A phenylalanine, its aromatic ring set beside a patch of leucines and valines, is the landmark of this site on D-alanine--poly(phosphoribitol) ligase subunit 2 from Actinomycetes. Acidic side chains and an arginine border the patch. The binder is a nanobody, numbered sequentially along its chain rather than by an antibody scheme. All structures here are modeled, and every verdict on binding is a prediction drawn from them, not a measurement.

Target sequence: MTDQHERTIEEITRFLTDALRRPIGPDDDYFALGLVDSLFALELVTYVEERFSLTVEVEDLDLDSFRTAHRLTAFVLGKTGSDEPTRIHADDH

Starting nanobody: QLQLVESGGGLVQAGGSMRLSCAASRNVDFELVGWHRQAPGKQRELVAKILFDAALYADSVKGRFTISRDNTKNTVYLQMNSLKVEDTAVYYCAAQTDSTSGTYWGQGTQVTVSS

This is the structural model for those sequences.
Amino acid sequence: MTDQHERTIEEITRFLTDALRRPIGPDDDYFALGLVDSLFALELVTYVEERFSLTVEVEDLDLDSFRTAHRLTAFVLGKTGSDEPTRIHADDH
Amino acid sequence: QLQLVESGGGLVQAGGSMRLSCAASRNVDFELVGWHRQAPGKQRELVAKILFDAALYADSVKGRFTISRDNTKNTVYLQMNSLKVEDTAVYYCAAQTDSTSGTYWGQGTQVTVSS
Repeated sequence: MTDQHERTIEEITRFLTDALRRPIGPDDDYFALGLVDSLFALELVTYVEERFSLTVEVEDLDLDSFRTAHRLTAFVLGKTGSDEPTRIHADDH
Repeated sequence: QLQLVESGGGLVQAGGSMRLSCAASRNVDFELVGWHRQAPGKQRELVAKILFDAALYADSVKGRFTISRDNTKNTVYLQMNSLKVEDTAVYYCAAQTDSTSGTYWGQGTQVTVSS
């Protein structure tokens, strides 16, 4: 598990815990727990797009990617191209 | 067996509106519902999806089409406004009750937009 993966899953778990008002572990299926309603579904998609600077395409919307923090982390990292930065500083004297 | 039944297709002039319906043959809660379309000579493409009530759209229809659901009728709608000739296609609804079930498909309804 990379440092980026750990940071991302911790942040997503924190968001879910706050939004659902209960502790949410990385593999808790909050859909199966009956915790998802229309307001939460909208908040979840909005959070992912804004926090991770990505666009959730209509093809990305599936039953598996959004139902646990673990799966949502995998979606986010796959969508953002999760390689570490290799860029040289612009002021490379 | 569970069947999806589309209705509301037909002929409409460009710039017009049309509303498609997709109803389940029995009372079932779908978690994910989508509308797809297939134009003559093209591959089937995804138009819109709704996960519970969170709706997303293909770029070609954003701002013109609205997917919605009426939980009291087990029906999902596609409201199509500002229709263009390129929206001409057979429209299919597809739905899933959970991630382990297969996808249920309707038989399709023809939408023809004339200039």

At the start, the binder's CDR2 loop lays Leu51 and Phe52 against that landmark, target Phe31, while its Lys49 and Leu56 cover target Val58 and Leu61. Binder Leu32, Gln96 and Ser99 gather around target Leu63, and binder Glu31 forms a salt bridge with target Arg67. Each candidate is built from and compared with the best design so far, the incumbent.

## Candidate 1: S99A

S99A, in CDR3, scores about level with the incumbent. Alanine rests against target Leu63 as serine does, suggesting that the hydroxyl adds little beside this nonpolar side chain. Ser99 stays.

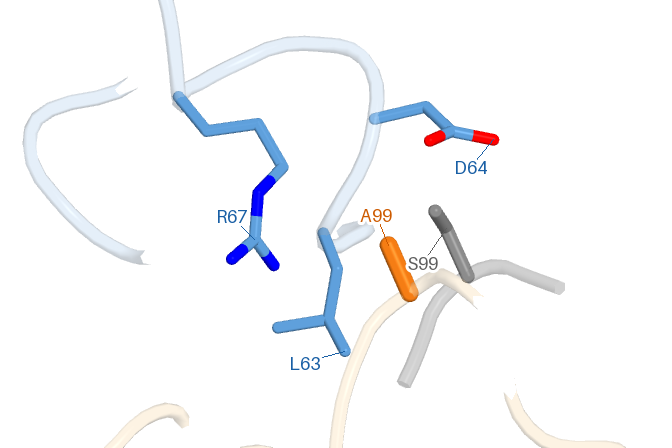
S99A is shown with the old side chain in gray, the new one in orange, and target Leu63, Asp64 and Arg67 in blue. In every panel, a dashed line is a polar contact in that particular model; the text goes by what most predictions agree on, which may be fewer bonds.

## Candidate 2: Q96S

Q96S, also in CDR3, brings a large predicted loss. Glutamine lies against target Leu63, whereas the serine variant cannot be placed reliably on the target. Serine is plausibly too short to keep that contact, and Gln96 is retained.

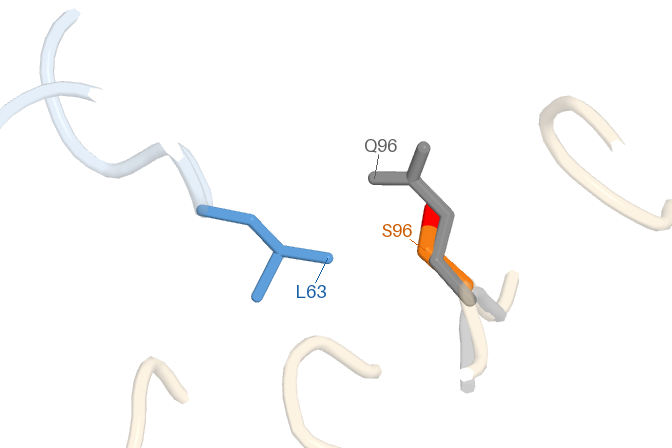
Q96S appears beside target Leu63, with the variant overlaid on the earlier pose.

## Candidate 3: F52D

With F52D in CDR2, predicted affinity is lower. The binder's phenylalanine meets target Phe31 and Val36, and the aspartate variant has no dependable pose. A small, charged group is probably a poor replacement for a ring beside these hydrophobic residues. The incumbent stands.

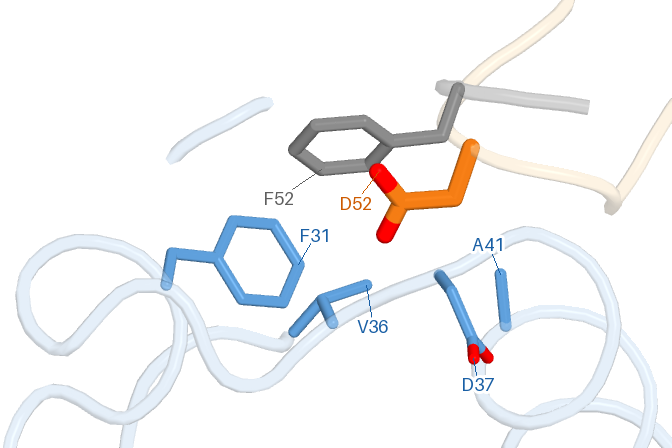
F52D is overlaid on the earlier pose near target Phe31, Val36, Asp37 and Ala41.

## Candidate 4: Y57N+D98S+T100S

Y57N+D98S+T100S scores far above the incumbent and replaces it. In CDR3, Asp98 only grazes target Leu63, but Ser98 settles against target Phe31, and its backbone hydrogen-bonds to target Arg67 and the backbone of target Ala32. Binder Ser100 brushes target Arg67, where threonine had no lasting contact, and Asn57 in CDR2 gives up tyrosine's faint touch on target Val58.

The pose shifts too. Binder Lys49 gains a hydrogen bond to the backbone of target Val58, and binder Phe52 reaches target Asp37 and Ser38, although binder Leu51 loses packing. The contacts point to Ser98 as a likely contributor, but the three substitutions are not tested separately.

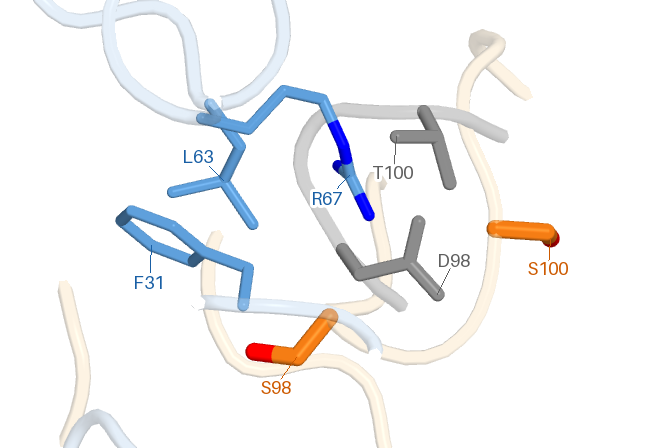
D98S and T100S are shown with target Phe31, Leu63 and Arg67, the old binder overlaid on the new pose.

## Candidate 5: S98I

S98I is computed to be strongly unfavorable. Serine holds this part of CDR3 close to target Phe31, Ala32 and Arg67, while isoleucine yields no trustworthy pose. Its branched bulk may prevent the close approach that backbone hydrogen bonds require. Ser98 stays.

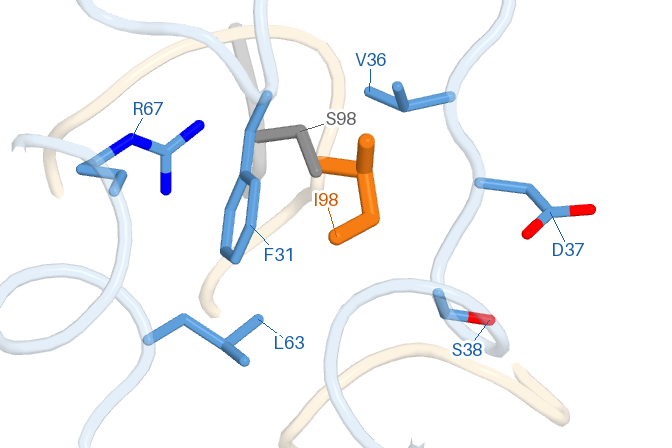
S98I is drawn with target residues including Phe31, Ser38, Leu63 and Arg67.

## Candidate 6: T97L

A large predicted loss follows T97L in CDR3, so it is dropped. The backbone at this position hydrogen-bonds to target Arg67 with either side chain. Elsewhere, binder Leu32 and Lys49 gain packing against target Leu61, but binder Gly102 loses its backbone hydrogen bond to target Asp64. Leucine may disturb the loop's shape, though the contacts hardly explain so large an effect.

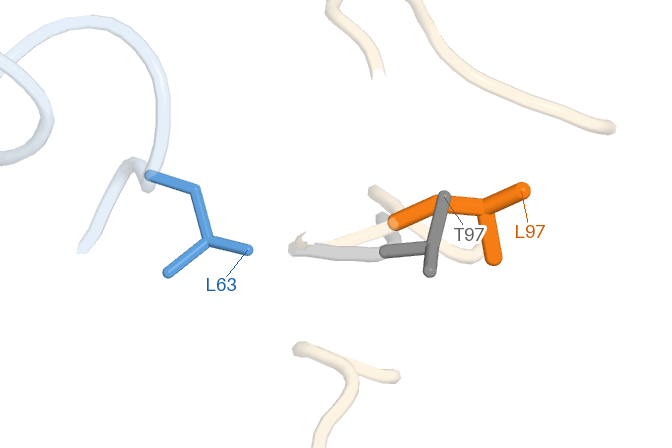
T97L is shown near target Leu63.

## Candidate 7: N57E+T97L+G102Y

N57E+T97L+G102Y scores below the incumbent and is set aside. Binder Glu57 gains only a glancing contact with target Val58. In CDR3, Leu97 and Tyr102 lack the backbone hydrogen bonds their predecessors make to target Arg67 and Asp64, and Ser98 loses its bond to target Ala32. Binder Asp59 also comes close to target Glu57, a like charge. A loosened CDR3 and repulsion could both contribute.

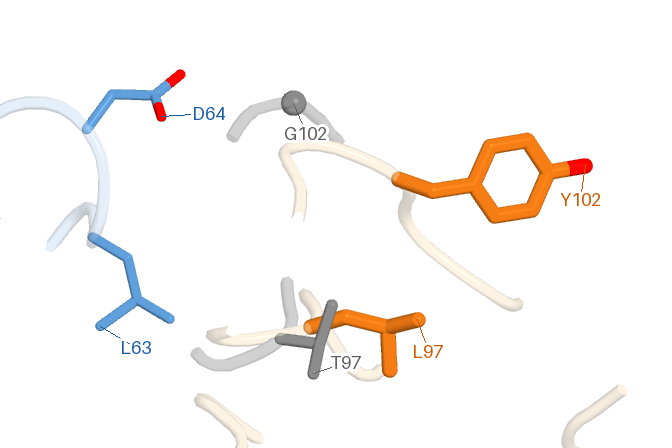
T97L and G102Y are drawn with target Leu63 and Asp64.

## Candidate 8: L32I+A58K+T97I

Predicted affinity is much lower for L32I+A58K+T97I. In CDR1, Ile32 keeps leucine's contacts with target Asp62 and Leu63. In CDR2, Lys58 forms a salt bridge with target Glu59, where alanine had no partner. Binder Ile97, however, merely skims target Leu63 and Arg67, without threonine's backbone hydrogen bond. This fits the earlier losses on replacing Thr97, without isolating the cause. None of the three is kept.

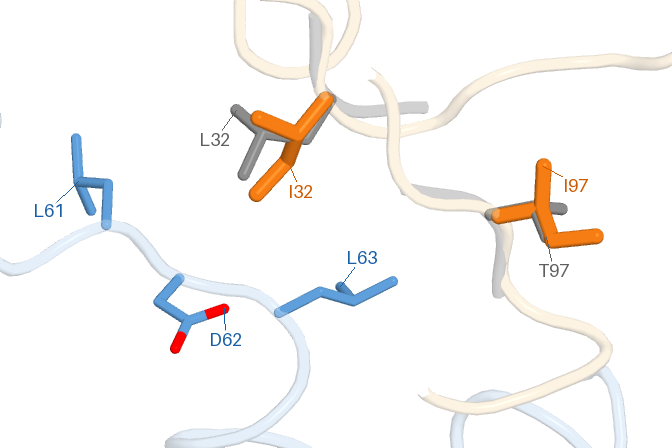
L32I and T97I appear with target Leu61, Asp62 and Leu63.

## Candidate 9: L32Y+N57R+G102F

L32Y+N57R+G102F scores far below the incumbent and is discarded. Beforehand, binder Leu32 contacts target Asp62 and Leu63, binder Gly102 bonds to target Asp64, and binder Asn57 has no stable partner. The variant's placement is too uncertain to assign new contacts. Rings in place of leucine and glycine might crowd the interface or strain CDR3.

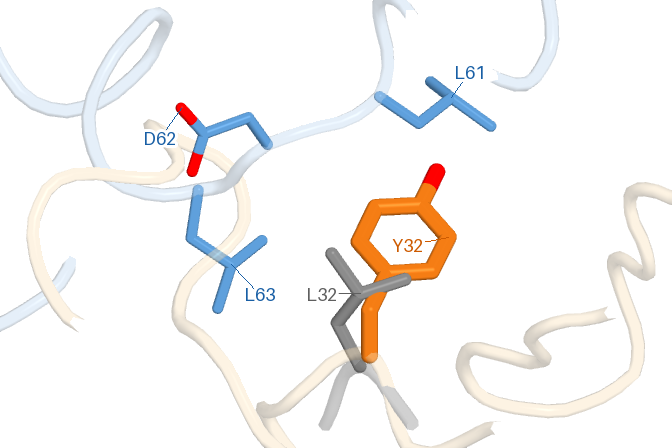
L32Y is overlaid on the earlier pose beside target Leu61, Asp62 and Leu63.

## Candidate 10: S98W

S98W produces a large predicted loss. Tryptophan spreads across target Phe31, Ser38, Ala41, Leu63 and Phe66 and keeps the backbone bond to target Arg67, but the bond to target Ala32 disappears. The pose shifts, taking binder Phe52 off target Asp37 and Ser38, and framework Leu46 off target Glu59. As with isoleucine, bulk seems to upset the loop's fit despite the added packing, so serine remains.

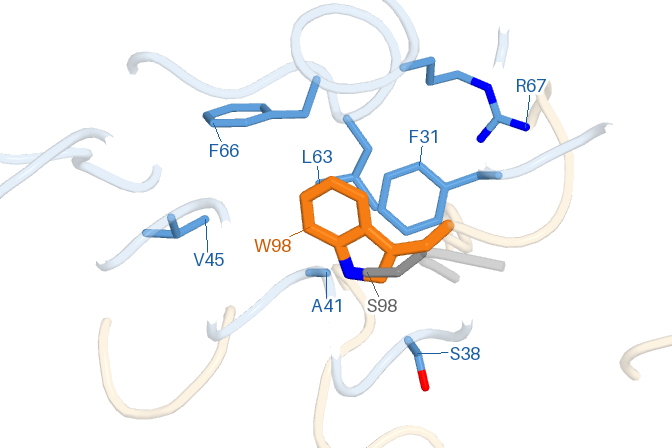
S98W is shown among target residues including Phe31, Ser38, Leu63 and Phe66, the old binder overlaid on the new pose.

## Candidate 11: L32F

L32F, in CDR1, is computed to be highly unfavorable. The ring keeps leucine's contacts with target Asp62 and Leu63 and adds target Phe31 and Leu61. Yet the binder shifts, and its Lys49, Thr97 and Ser98 lose hydrogen bonds to target Val58, Arg67 and Ala32, respectively. The larger side chain appears to gain its contacts at the expense of other positions. Leu32 stays.

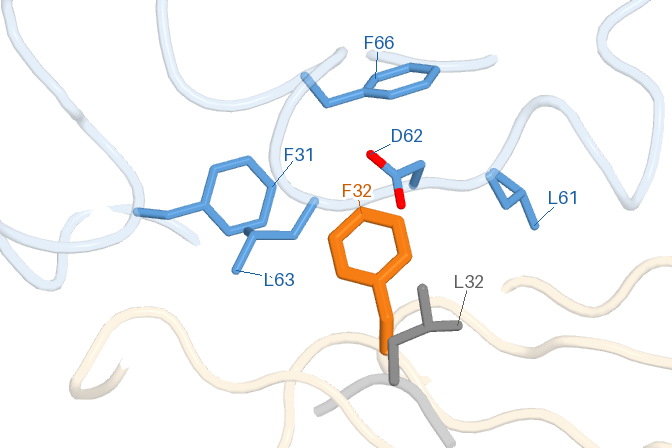
L32F is drawn with target Phe31, Leu61, Asp62, Leu63 and Phe66.

## Candidate 12: F52Y

F52Y leaves predicted affinity essentially unchanged. In the incumbent, Phe52 lies against target Asp37, Ser38 and Ala41, of which tyrosine keeps only Ser38. Set beside the aspartate result, this suggests that having an aromatic ring matters more than its exact contacts. Phe52 is retained.

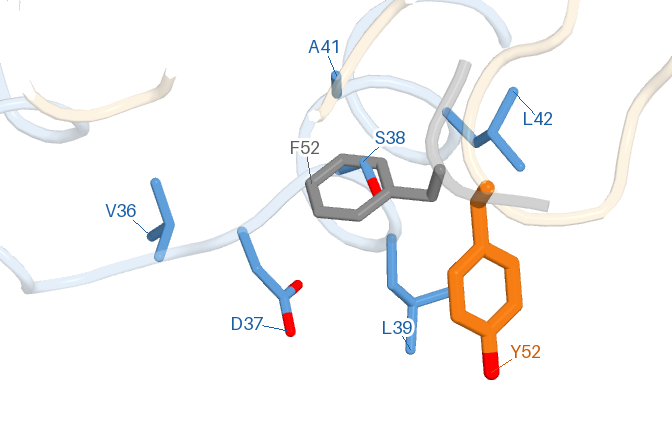
F52Y appears with target residues including Asp37, Ser38 and Ala41.

## Candidate 13: A54V

A54V, in CDR2, gives a predicted gain and joins the incumbent. Alanine has no persistent contact in the preceding design, whereas valine reaches Ala41, Leu42 and Val45 on a target helix. Its extra methyl groups probably cover hydrophobic surface that alanine leaves open.

Other contacts rearrange. Binder Leu32 and Lys49 pick up target Leu61, and binder Leu51 regains target Phe31. In exchange, binder Leu32 leaves target Leu63, and the hydrogen bonds from binder Lys49 to target Val58 and binder Thr97 to target Arg67 are lost.

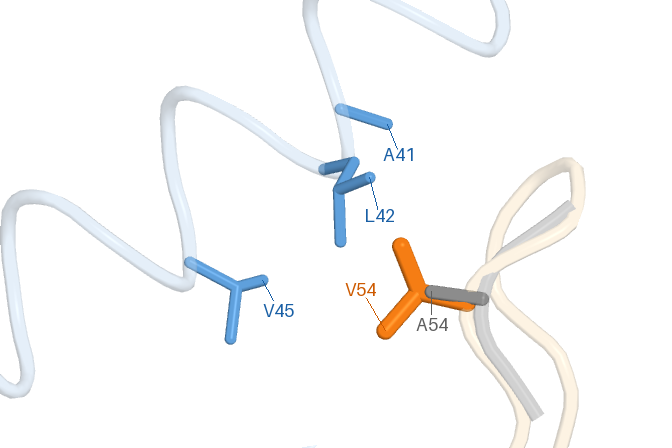
A54V is shown with target Ala41, Leu42 and Val45, the old binder overlaid on the new pose.

## Candidate 14: D53T

D53T, in CDR2, scores on a par with the incumbent and is not adopted. Aspartate touches and hydrogen-bonds to target Ser38, which threonine scarcely reaches. That bond apparently contributes little, perhaps because water can satisfy the same groups.

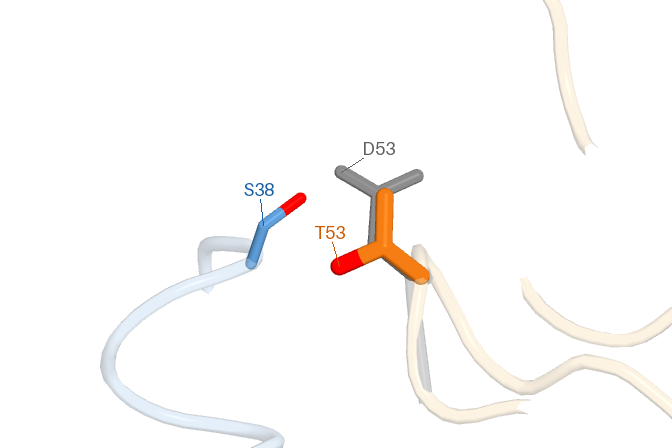
D53T is drawn beside target Ser38.

## Candidate 15: L51F+L56K+Q96E

L51F+L56K+Q96E is computed to be roughly neutral. Binder Phe51 extends leucine's contacts with target Phe31 and Leu61 to target Ala41, Val45, Leu63 and Phe66. Binder Lys56 still covers target Val56, Val58 and Leu61, adding a salt bridge to target Glu49 and a hydrogen bond to the backbone of target Val56.

Binder Glu96 stays against target Leu63 but loses glutamine's hydrogen bonds to that residue's backbone and to target Asp62, whose negative charge it now faces. Gains in CDR2 may offset a cost in CDR3, though the effects cannot be separated. The incumbent holds.

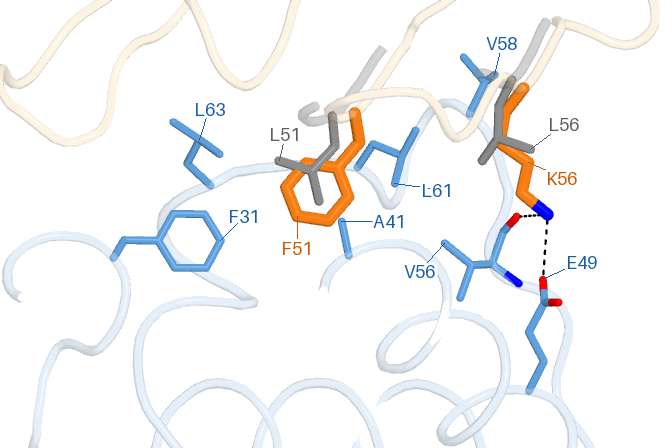
L56K and L51F appear with target residues including Phe31, Glu49, Val56 and Leu61.

## Candidate 16: E31D+L56D+N57Y

For E31D+L56D+N57Y, predicted affinity is far lower, and the incumbent is kept. The binder adopts a different pose, in which Asp56 hydrogen-bonds to target Ser38 instead of covering target Val56, Glu57, Val58 and Leu61 as leucine does. Binder positions 31 and 57 lose their marginal contacts. A short carboxylate plausibly suits this patch less than the longer carbon chains of leucine or lysine, but the other substitutions may share responsibility.

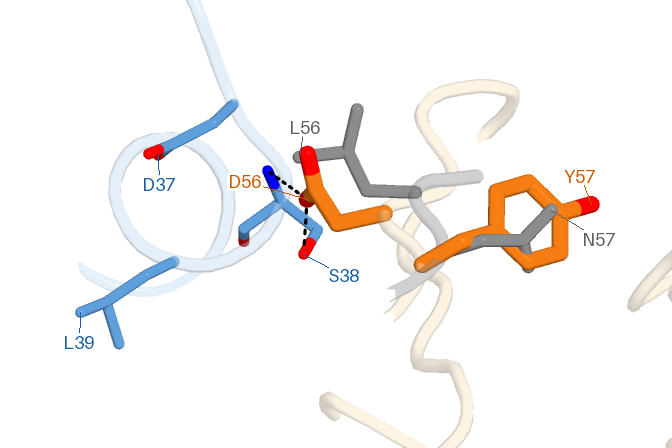
L56D and N57Y are shown with target Asp37, Ser38 and Leu39, the old binder overlaid on the new pose.

## What the target asks of a binder

The best design overall is candidate 13, which carries A54V+Y57N+D98S+T100S. It scores far above the start, and its interface is modeled with confidence.

Final nanobody: QLQLVESGGGLVQAGGSMRLSCAASRNVDFELVGWHRQAPGKQRELVAKILFDVALNADSVKGRFTISRDNTKNTVYLQMNSLKVEDTAVYYCAAQTSSSSGTYWGQGTQVTVSS

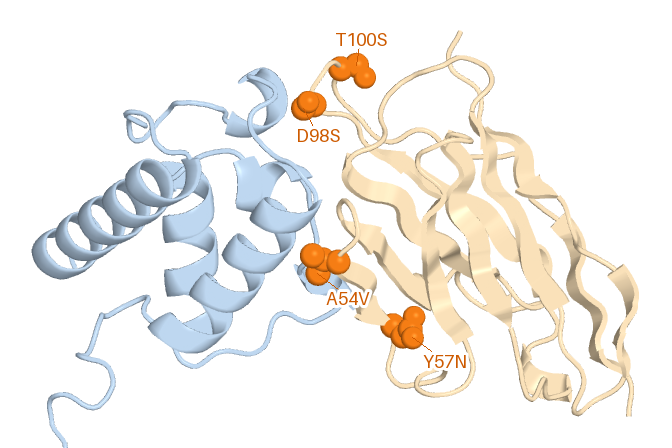
The final complex shows the target in pale blue and the binder in pale orange, with side chains that differ from the start as orange spheres.

The predictions favor a largely hydrophobic CDR2: an aromatic ring at binder position 52 near target Phe31, valine at 54 against the helix bearing target Ala41, Leu42 and Val45, and substantial nonpolar surface at 51 and 56. Binder Lys49 adds a hydrogen bond to the backbone of target Leu61, and framework Leu46 covers target Val58 and Glu59.

In the other loops, they favor a close fit over added bulk. That means leucine at binder position 32, threonine at 97, a small serine at 98 beside target Phe31 and Ala32, and glutamine at 96 to hydrogen-bond with target Asp62 and Leu63. Binder positions 53 and 99 tolerate the modest changes tried.

The predictions argue against bulky residues at binder position 98, a ring at 32, larger aliphatic residues at 97, serine at 96 and aspartate at 52. Aspartate at 56 and aromatic replacements for Gly102 also look unfavorable, though they appear only in combinations.